# A nanobody against a bacterial DUF600 protein

The starting design was a 124-residue nanobody that lay with its third complementarity-determining region (CDR3) along a strand of its target, a bacterial DUF600 domain-containing protein.

Target sequence: MAQSLGSEAADALVHQLGNDIVGDQFYRSEPWDQLALVINLDRRKQMFGYVYSAGDWEAASPDGIEPLETAHKLQQAMRLPDASPWKKCLVTIDRGTATIDIVFDYEGTEWVPDVVDPERLAVSLKPVPRT

Starting nanobody: QVQLVESGGGLVQPGGSLRLSCAASGFDLILYGMNWVRQPPGKGLEWVSGIFGRRGKTVYADSVEGRFTIIRDNDKKMVYLQMTSLKTEDTAVYYCAKDPVPGAIDVSGDFEHEGQGTQVTVSS

Predicted structure:
């Protein structure tokens, strides 16, 4: 089936997603040590995230919607027959180590902002150094 | 306290134009995505357009792209929807909606709305 050949398309889209983020005008123009970006496709088309600098954090998202569009294509390319696609992904980038990670949430229950205490999620998503 | 008050709706013929207004208060308008959603008669909410980010990036539903323009005036705390080339299918109650997550970009139609909305009726 063409599904196994679709995994090369998915790998290409993961690379494109990373390039969309690091090349976005906001992230290119702002000082940051780490970033976290949640892309929520659980019956939504939403992005939100944080940048981390000098021990602080700030709510931030891309200037453009290219990461959202690429993530939507990735979701479709990763869909297996007879299975629901993932619903959210979390992209984290450490600028100093040039480390990029992506985690997929198939249930749609992760990374929920707390509008009363936004620091809780922001702190929890900060990339941790490898031990 | 967040308040969103919609106005500017009315009865218009197909091909006509209207400009909807949303007066926003109780939050910093530039920090949150602002959206127009609509509810056609007997149907659920449908996302129409959004404006987000400090630079005011705009995004439109396919059904309205090229005909509708979303405008944000940060100084006056107003969001507008300029509608042209109206069709009968545009008949709906229109709501202004604020994304609750700071810095978020959301182009879906699943927003909670605060105001009463403004009725747009497109009829010959």
């Amino acid at each position: 089936m063409a599904q196994s050949l679709g995994s090369e398309a998915a790998d290409a889209l993961v690379h494109q997603l990373g390039n969309d983020i690091v090349g976005d005008q906001f992230y290119r123009s702002e000082p940051w040590d780490q970033l976290a970006l949640v892309i929520n496709l659980d019956r939504r088309k939403q992005m939100f995230g944080y940048v981390y600098s000098a021990g602080d954090w700030e709510a931030a998202s891309p200037d453009g919607i290219e990461p959202l569009e690429t993530a939507h294509k990735l979701q479709q390319a990763m869909r297996l027959p007879d299975a629901s696609p993932w619903k959210k992904c979390l992209v984290t980038i450490d600028r100093g180590t040039a480390t990029i990670d992506i985690v997929f949430d198939y249930e749609g229950t992760e990374w929920v902002p707390d509008v009363v205490d936004p620091e809780r999620l922001a702190v929890s998503l900060k990339p941790v150094p490898r031990t | 306290q967040v308040q969103l008050v919609e106005s500017g709706g009315g009865l218009v013929q197909p091909g006509g134009s209207l400009r909807l207004s949303c007066a926003a208060s109780g939050f910093d308008l530039i920090l949150y995505g602002m959206n127009w959603v609509r509810q056609p008669p007997g149907k659920g909410l449908e996302w129409v357009s959004g404006i987000f980010g400090r630079r005011g990036k705009t995004v439109y539903a396919d059904s309205v792209e090229g005909r509708f323009t979303i405008i944000r005036d940060n100084d006056k705390k107003m969001v507008y929807l300029q509608m042209t080339s109206l069709k009968t299918e545009d008949t709906a109650v229109y709501y202004c909606a604020k994304d609750p997550v700071p810095g978020a970009i959301d182009v879906s139609g699943d927003f909670e709305h605060e105001g009463q909305g403004t009725q747009v009726t497109v009829s010959s």

Residues are numbered sequentially along each chain, not by an antibody scheme. All structures and binding changes came from computational prediction, and none was measured in the laboratory.

In CDR3, Ile105 and Val107 made backbone-to-backbone hydrogen bonds with the target's Met47 and Lys45, respectively. Binder Asp106 formed a salt bridge with target Arg44, against which binder Ser108 also rested. Earlier in the loop, Val101 packed against target Phe48 and Pro113, and the backbone of Gly103 hydrogen-bonded to target Ser61. From the CDR2 region, Arg55 formed a salt bridge with target Asp63, and Val59 met target Ile65.

## Beside the target's Arg43–Lys45 loop

Round 1 tested S108E, and the predicted result was worse binding. Where serine had rested on target Arg44, glutamate lay against Lys45 and paired with its backbone. Binder Asp106 and Asp110 gained hydrogen bonds to target Gln46 and Arg43, and the salt bridge to target Asp63 passed from binder Arg55 to Lys57. An acid would seem to suit this basic loop, and the contacts did not explain the decline.

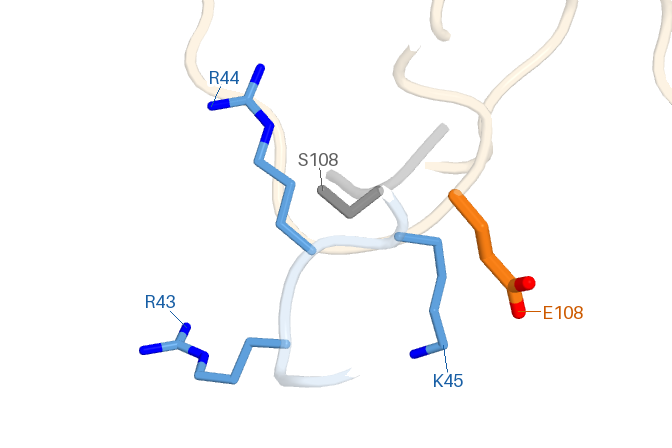
S108E beside target Arg43, Arg44 and Lys45, with the old side chain in gray, the new one in orange and the target's residues in blue. Here and below, any dashes link polar atoms that lie close in one sampled model; the text counts only contacts that most of the models share.

In round 2, the complex bearing S108Q was predicted to be far looser than that of the working design, the best so far and still the starting sequence. Glutamine offered glutamate's length without its charge, but the nanobody could no longer be placed reliably, leaving nothing to compare with serine's contact on target Arg44.

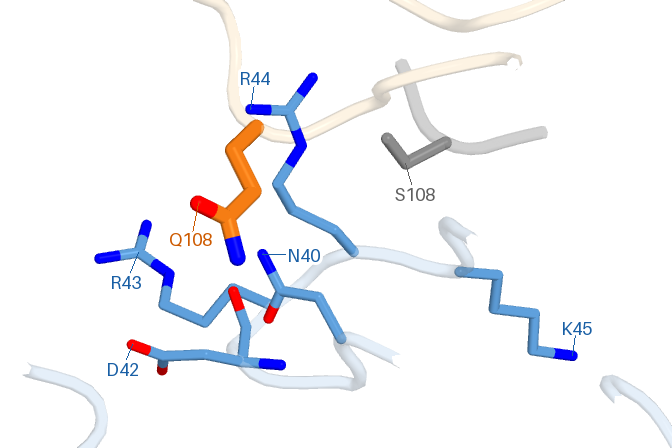
S108Q laid onto the earlier design's pose, near target Arg43, Arg44 and Lys45.

With S108T in round 3, predicted affinity was severely compromised. Threonine added only a methyl group to the serine that had touched target Arg44, yet no dependable binding mode emerged. Branching so near the backbone may have disturbed the loop, although the unbranched replacements had also fared poorly.

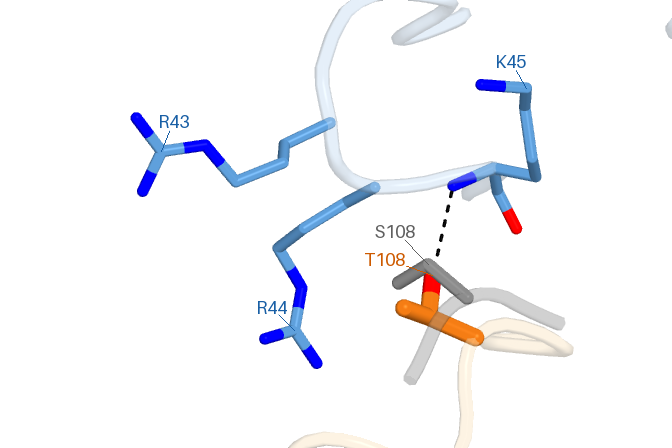
S108T with target Arg43, Arg44 and Lys45.

## Along the target's Gln46–Phe48 strand and around Ser61

Round 4 combined P102G and I105E, giving a variant expected to bind far worse. Binder Pro102 had only grazed target Ala59, whereas Ile105 had packed against target Met47 and Ser61. The variant's position was uncertain. A charge at a packing site could have been costly, as could a more flexible loop, and the two effects were not separated.

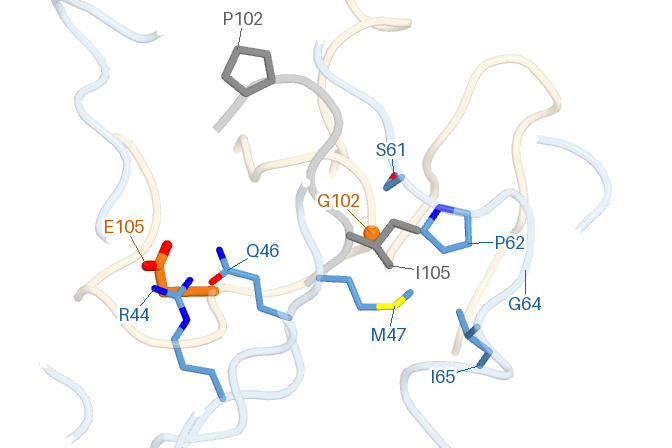
I105E and P102G laid onto the earlier design's pose, with target residues including Gln46, Met47 and Ser61.

The variant with R55L, P100A and V107D in round 5 was, in short, predicted to bind far worse. No trustworthy complex was obtained. Leucine could not keep the salt bridge to target Asp63, aspartate put a charge where valine had lain against target Lys45, and alanine replaced a rigid proline that had brushed target Val115. Any of these might have contributed.

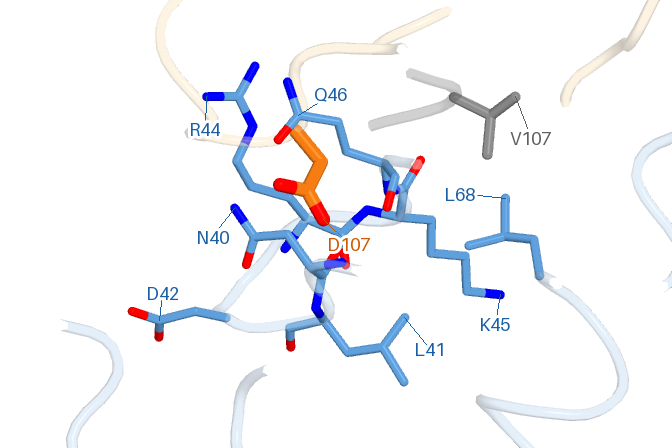
V107D laid onto the earlier design's pose, with target residues including Lys45, Gln46 and Leu68.

The complex formed with G103H in round 6 was modelled as far looser than with the working design. Glycine had bonded through its backbone to target Ser61, while the histidine variant found no clear seat on the target. The ring may have been hard to accommodate there.

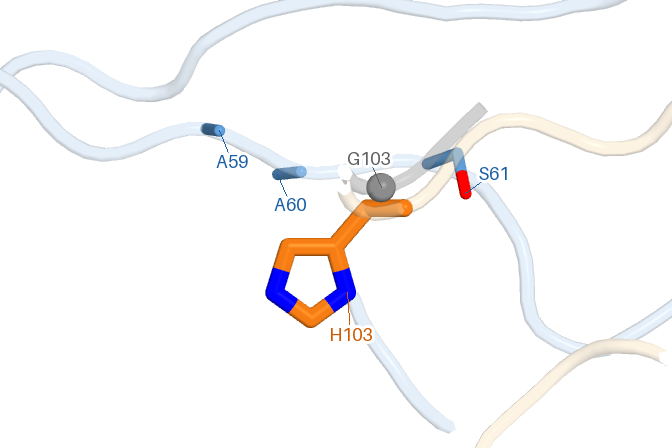
G103H beside target Ala59, Ala60 and Ser61.

Round 7 tried G103A, and computed affinity fell sharply. Even a methyl group on the residue bonded to target Ser61 left the binding mode unresolved, so the bulk of histidine could not account for both results. The starting sequence remained the working design.

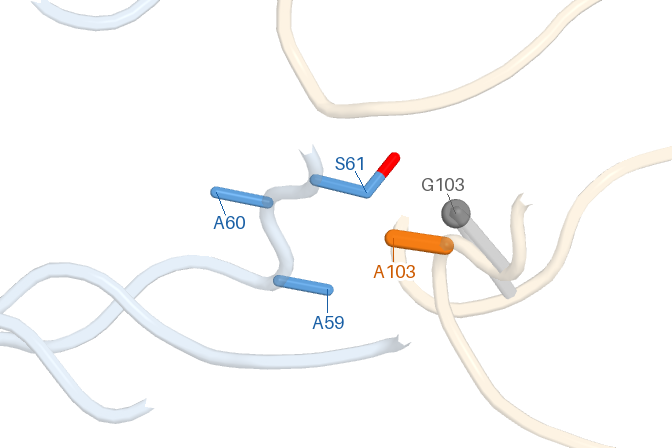
G103A beside target Ala59, Ala60 and Ser61.

The variant of round 8, carrying D106T and V107I, was predicted to bind better. Threonine gave up the salt bridge to target Arg44 but hydrogen-bonded to Gln46. Isoleucine kept the backbone pairing with target Lys45 while its packing shifted to Leu68, and binder Ser108 left target Arg44 to pair with the Lys45 backbone. The longer aliphatic side chain plausibly suited its hydrophobic partner, although neither mutation was tested alone. Both entered the working design.

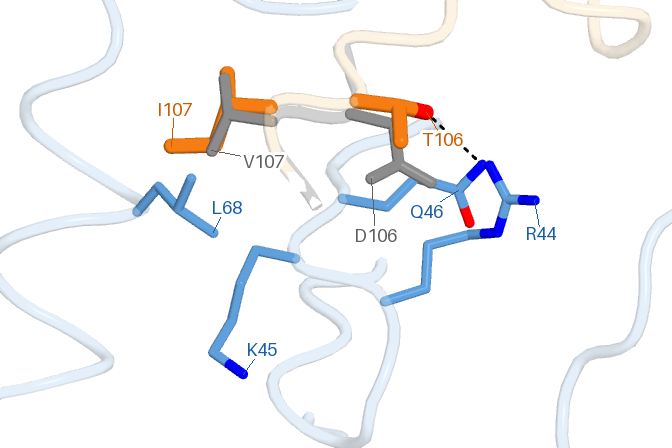
D106T and V107I with target Arg44, Lys45, Gln46 and Leu68.

Round 9 brought V101S, I105L and T106Q, and the predicted outcome was far worse binding. The variant could not be positioned with confidence. Serine removed the nonpolar side chain that had met target Phe48 and Pro113, leucine changed the branching of the residue paired with target Met47, and glutamine lengthened the hydrogen-bonding partner of target Gln46. Lost hydrophobic packing was one possible cause among several.

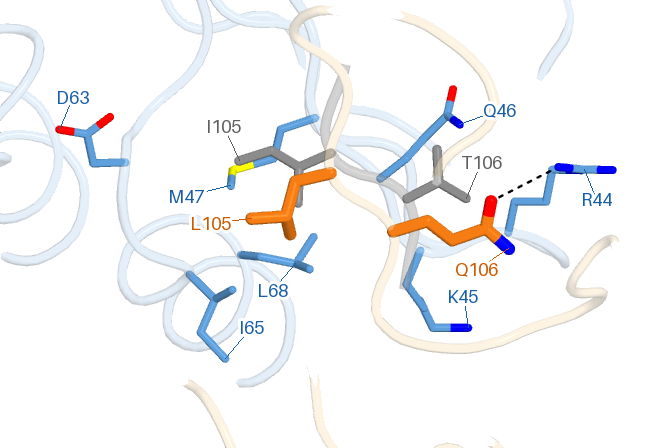
I105L and T106Q with target residues including Lys45, Gln46 and Met47.

## The Ala59–Ile65 stretch and the flanks of CDR3

With K57R in round 10, the modelled complex was looser than that of the working design. Lysine had lain against target Asp63 and Gly64. Arginine kept only Asp63, although binder Ile107 gained contact with target Lys45. Since the charge was unchanged, the broader guanidinium group may have fitted this turn less well.

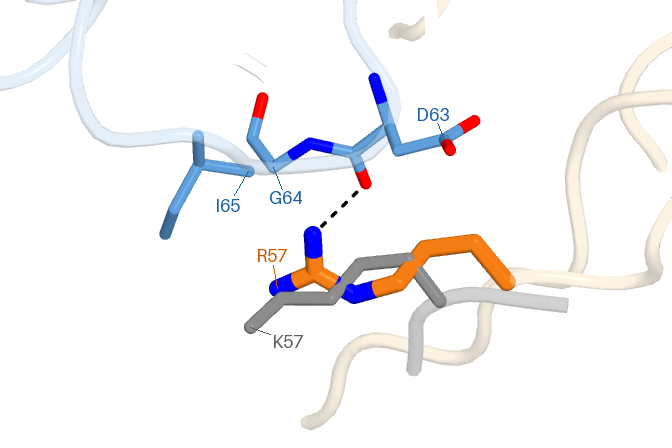
K57R near target Asp63, Gly64 and Ile65.

For D99I with G109L in round 11, expected affinity was greatly reduced. Both original residues had made only glancing contacts, Asp99 with target Gln46 and Gly109 with target Arg43 and Arg44, yet the variant had no reliable placement. Large hydrophobic groups may have suited these polar surroundings poorly, or altered the shape of CDR3.

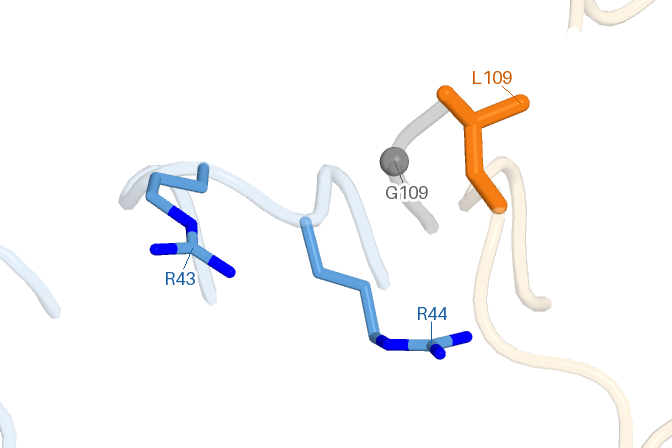
G109L laid onto the earlier design's pose, beside target Arg43 and Arg44.

Round 12 introduced G103Q, and this variant was expected to bind better. Glutamine preserved the backbone hydrogen bond to target Ser61 and added packing against Ala59 and Ala60. A long, flexible side chain may have settled on that surface in a way that alanine and histidine could not. Those two, however, had been tried before D106T and V107I, so the surrounding loop could also have mattered. Gln103 was carried forward.

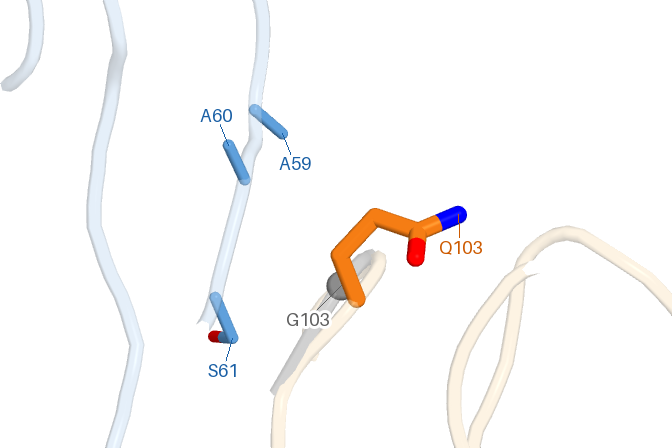
G103Q beside target Ala59, Ala60 and Ser61.

Round 13 joined K57T, P100D and P102E, and the computed result was better binding. Threonine stayed against target Asp63, and aspartate, like proline before it, only skimmed target Val115. Glutamate made fuller contact with target Ala59. Binder Asp99 gained a hydrogen bond to target Gln46, and binder Ala104 packed against the same residue, while Gln103 lost touch with target Ala60. No single mutation could be credited, and all three joined the working design.

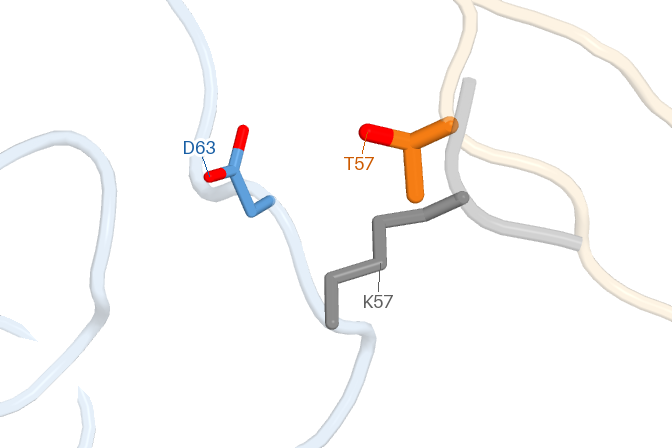
K57T beside target Asp63.

## From the target's Lys45 to its Pro62–Leu68 segment

In round 14, the complex bearing I107L was predicted to be tighter than that of the working design. Leucine retained the backbone pairing with target Lys45 and reached Ile65 as well as Leu68. Binder Arg55 gained packing against target Asp63, and Gln103 recovered target Ala60. In exchange, binder Arg54 lost a salt bridge to target Glu58, Asp99 its bond to target Gln46, and Ser108 its packing against target Lys45. Moving the branch one carbon outward apparently covered the hydrophobic patch better, and Leu107 was kept.

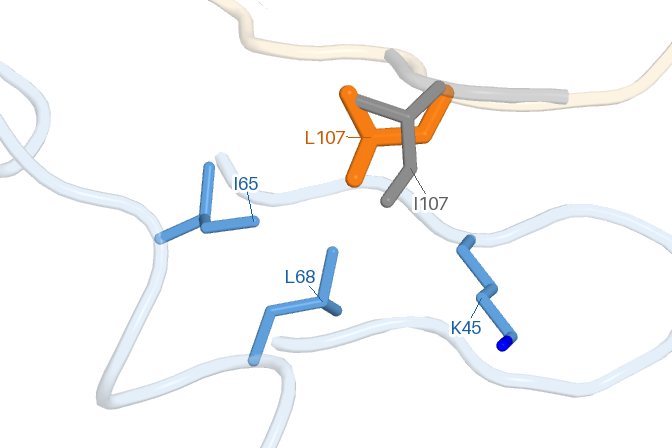
I107L with target Lys45, Ile65 and Leu68.

With S108W in round 15, predicted affinity was compromised. Serine had hydrogen-bonded to the backbone of target Lys45. Tryptophan paired with that backbone through its own and lay across target Arg44 and Lys45, while binder Thr106 lost contact with Arg44. The added surface did not pay, perhaps because a small, unbranched hydroxyl side chain fitted here best. Serine stayed.

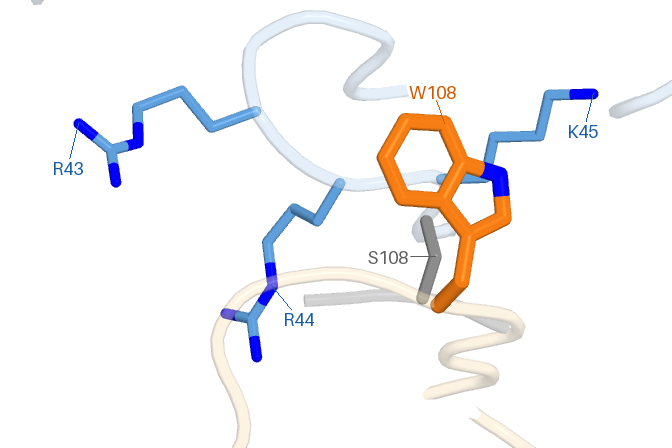
S108W with target Arg43, Arg44 and Lys45.

The G53N variant of round 16 was predicted to bind about as well as the working design. Glycine had made no consistent contact, and asparagine only just reached target Pro62 and Asp63, probably too lightly to matter. The mutation was not retained.

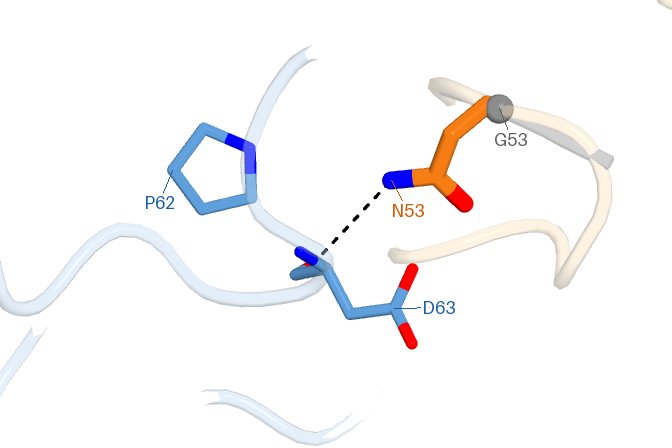
G53N near target Pro62 and Asp63.

## The interface as a whole

The best design was that of round 14, which differed from the start by K57T, P100D, P102E, G103Q, D106T and V107L. It was predicted to bind far better than the starting nanobody, and its interface was modelled with confidence.

Final nanobody: QVQLVESGGGLVQPGGSLRLSCAASGFDLILYGMNWVRQPPGKGLEWVSGIFGRRGTTVYADSVEGRFTIIRDNDKKMVYLQMTSLKTEDTAVYYCAKDDVEQAITLSGDFEHEGQGTQVTVSS

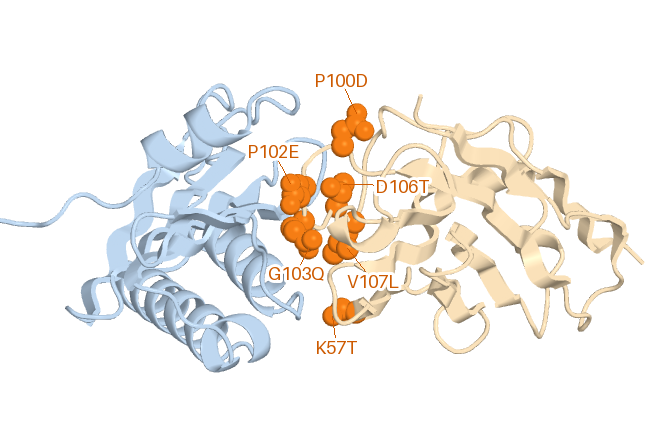
The whole final complex, with the target in pale blue, the binder in pale orange and the side chains that differ from the start as orange spheres.

The predictions favored a CDR3 whose backbone paired with target Met47 and Lys45 through binder positions 105 and 107. Leucine at 107, spanning target Ile65 and Leu68, and glutamine at 103, lying over target Ala59 and Ala60, each had support from a single mutation. Serine at 108 outperformed every replacement tried. Less directly, the predictions favored nonpolar Val101 against target Phe48 and Pro113, isoleucine at 105, a short hydrogen-bonding threonine at 106 facing target Gln46, and Thr57, Asp100 and Glu102 as a group. In the CDR2 region, basic Arg55 and polar Thr57 engaged target Asp63, while Val59 covered target Ile65.

The predictions disfavored histidine or alanine at 103, at least in the starting loop, and arginine at 57. They also went against combinations that put acids at 105 or 107, serine at 101, or large hydrophobic residues at 99 and 109. Near the target's basic Arg43–Lys45 loop, complementary charge alone was a poor guide, and side-chain shape appeared to count for more.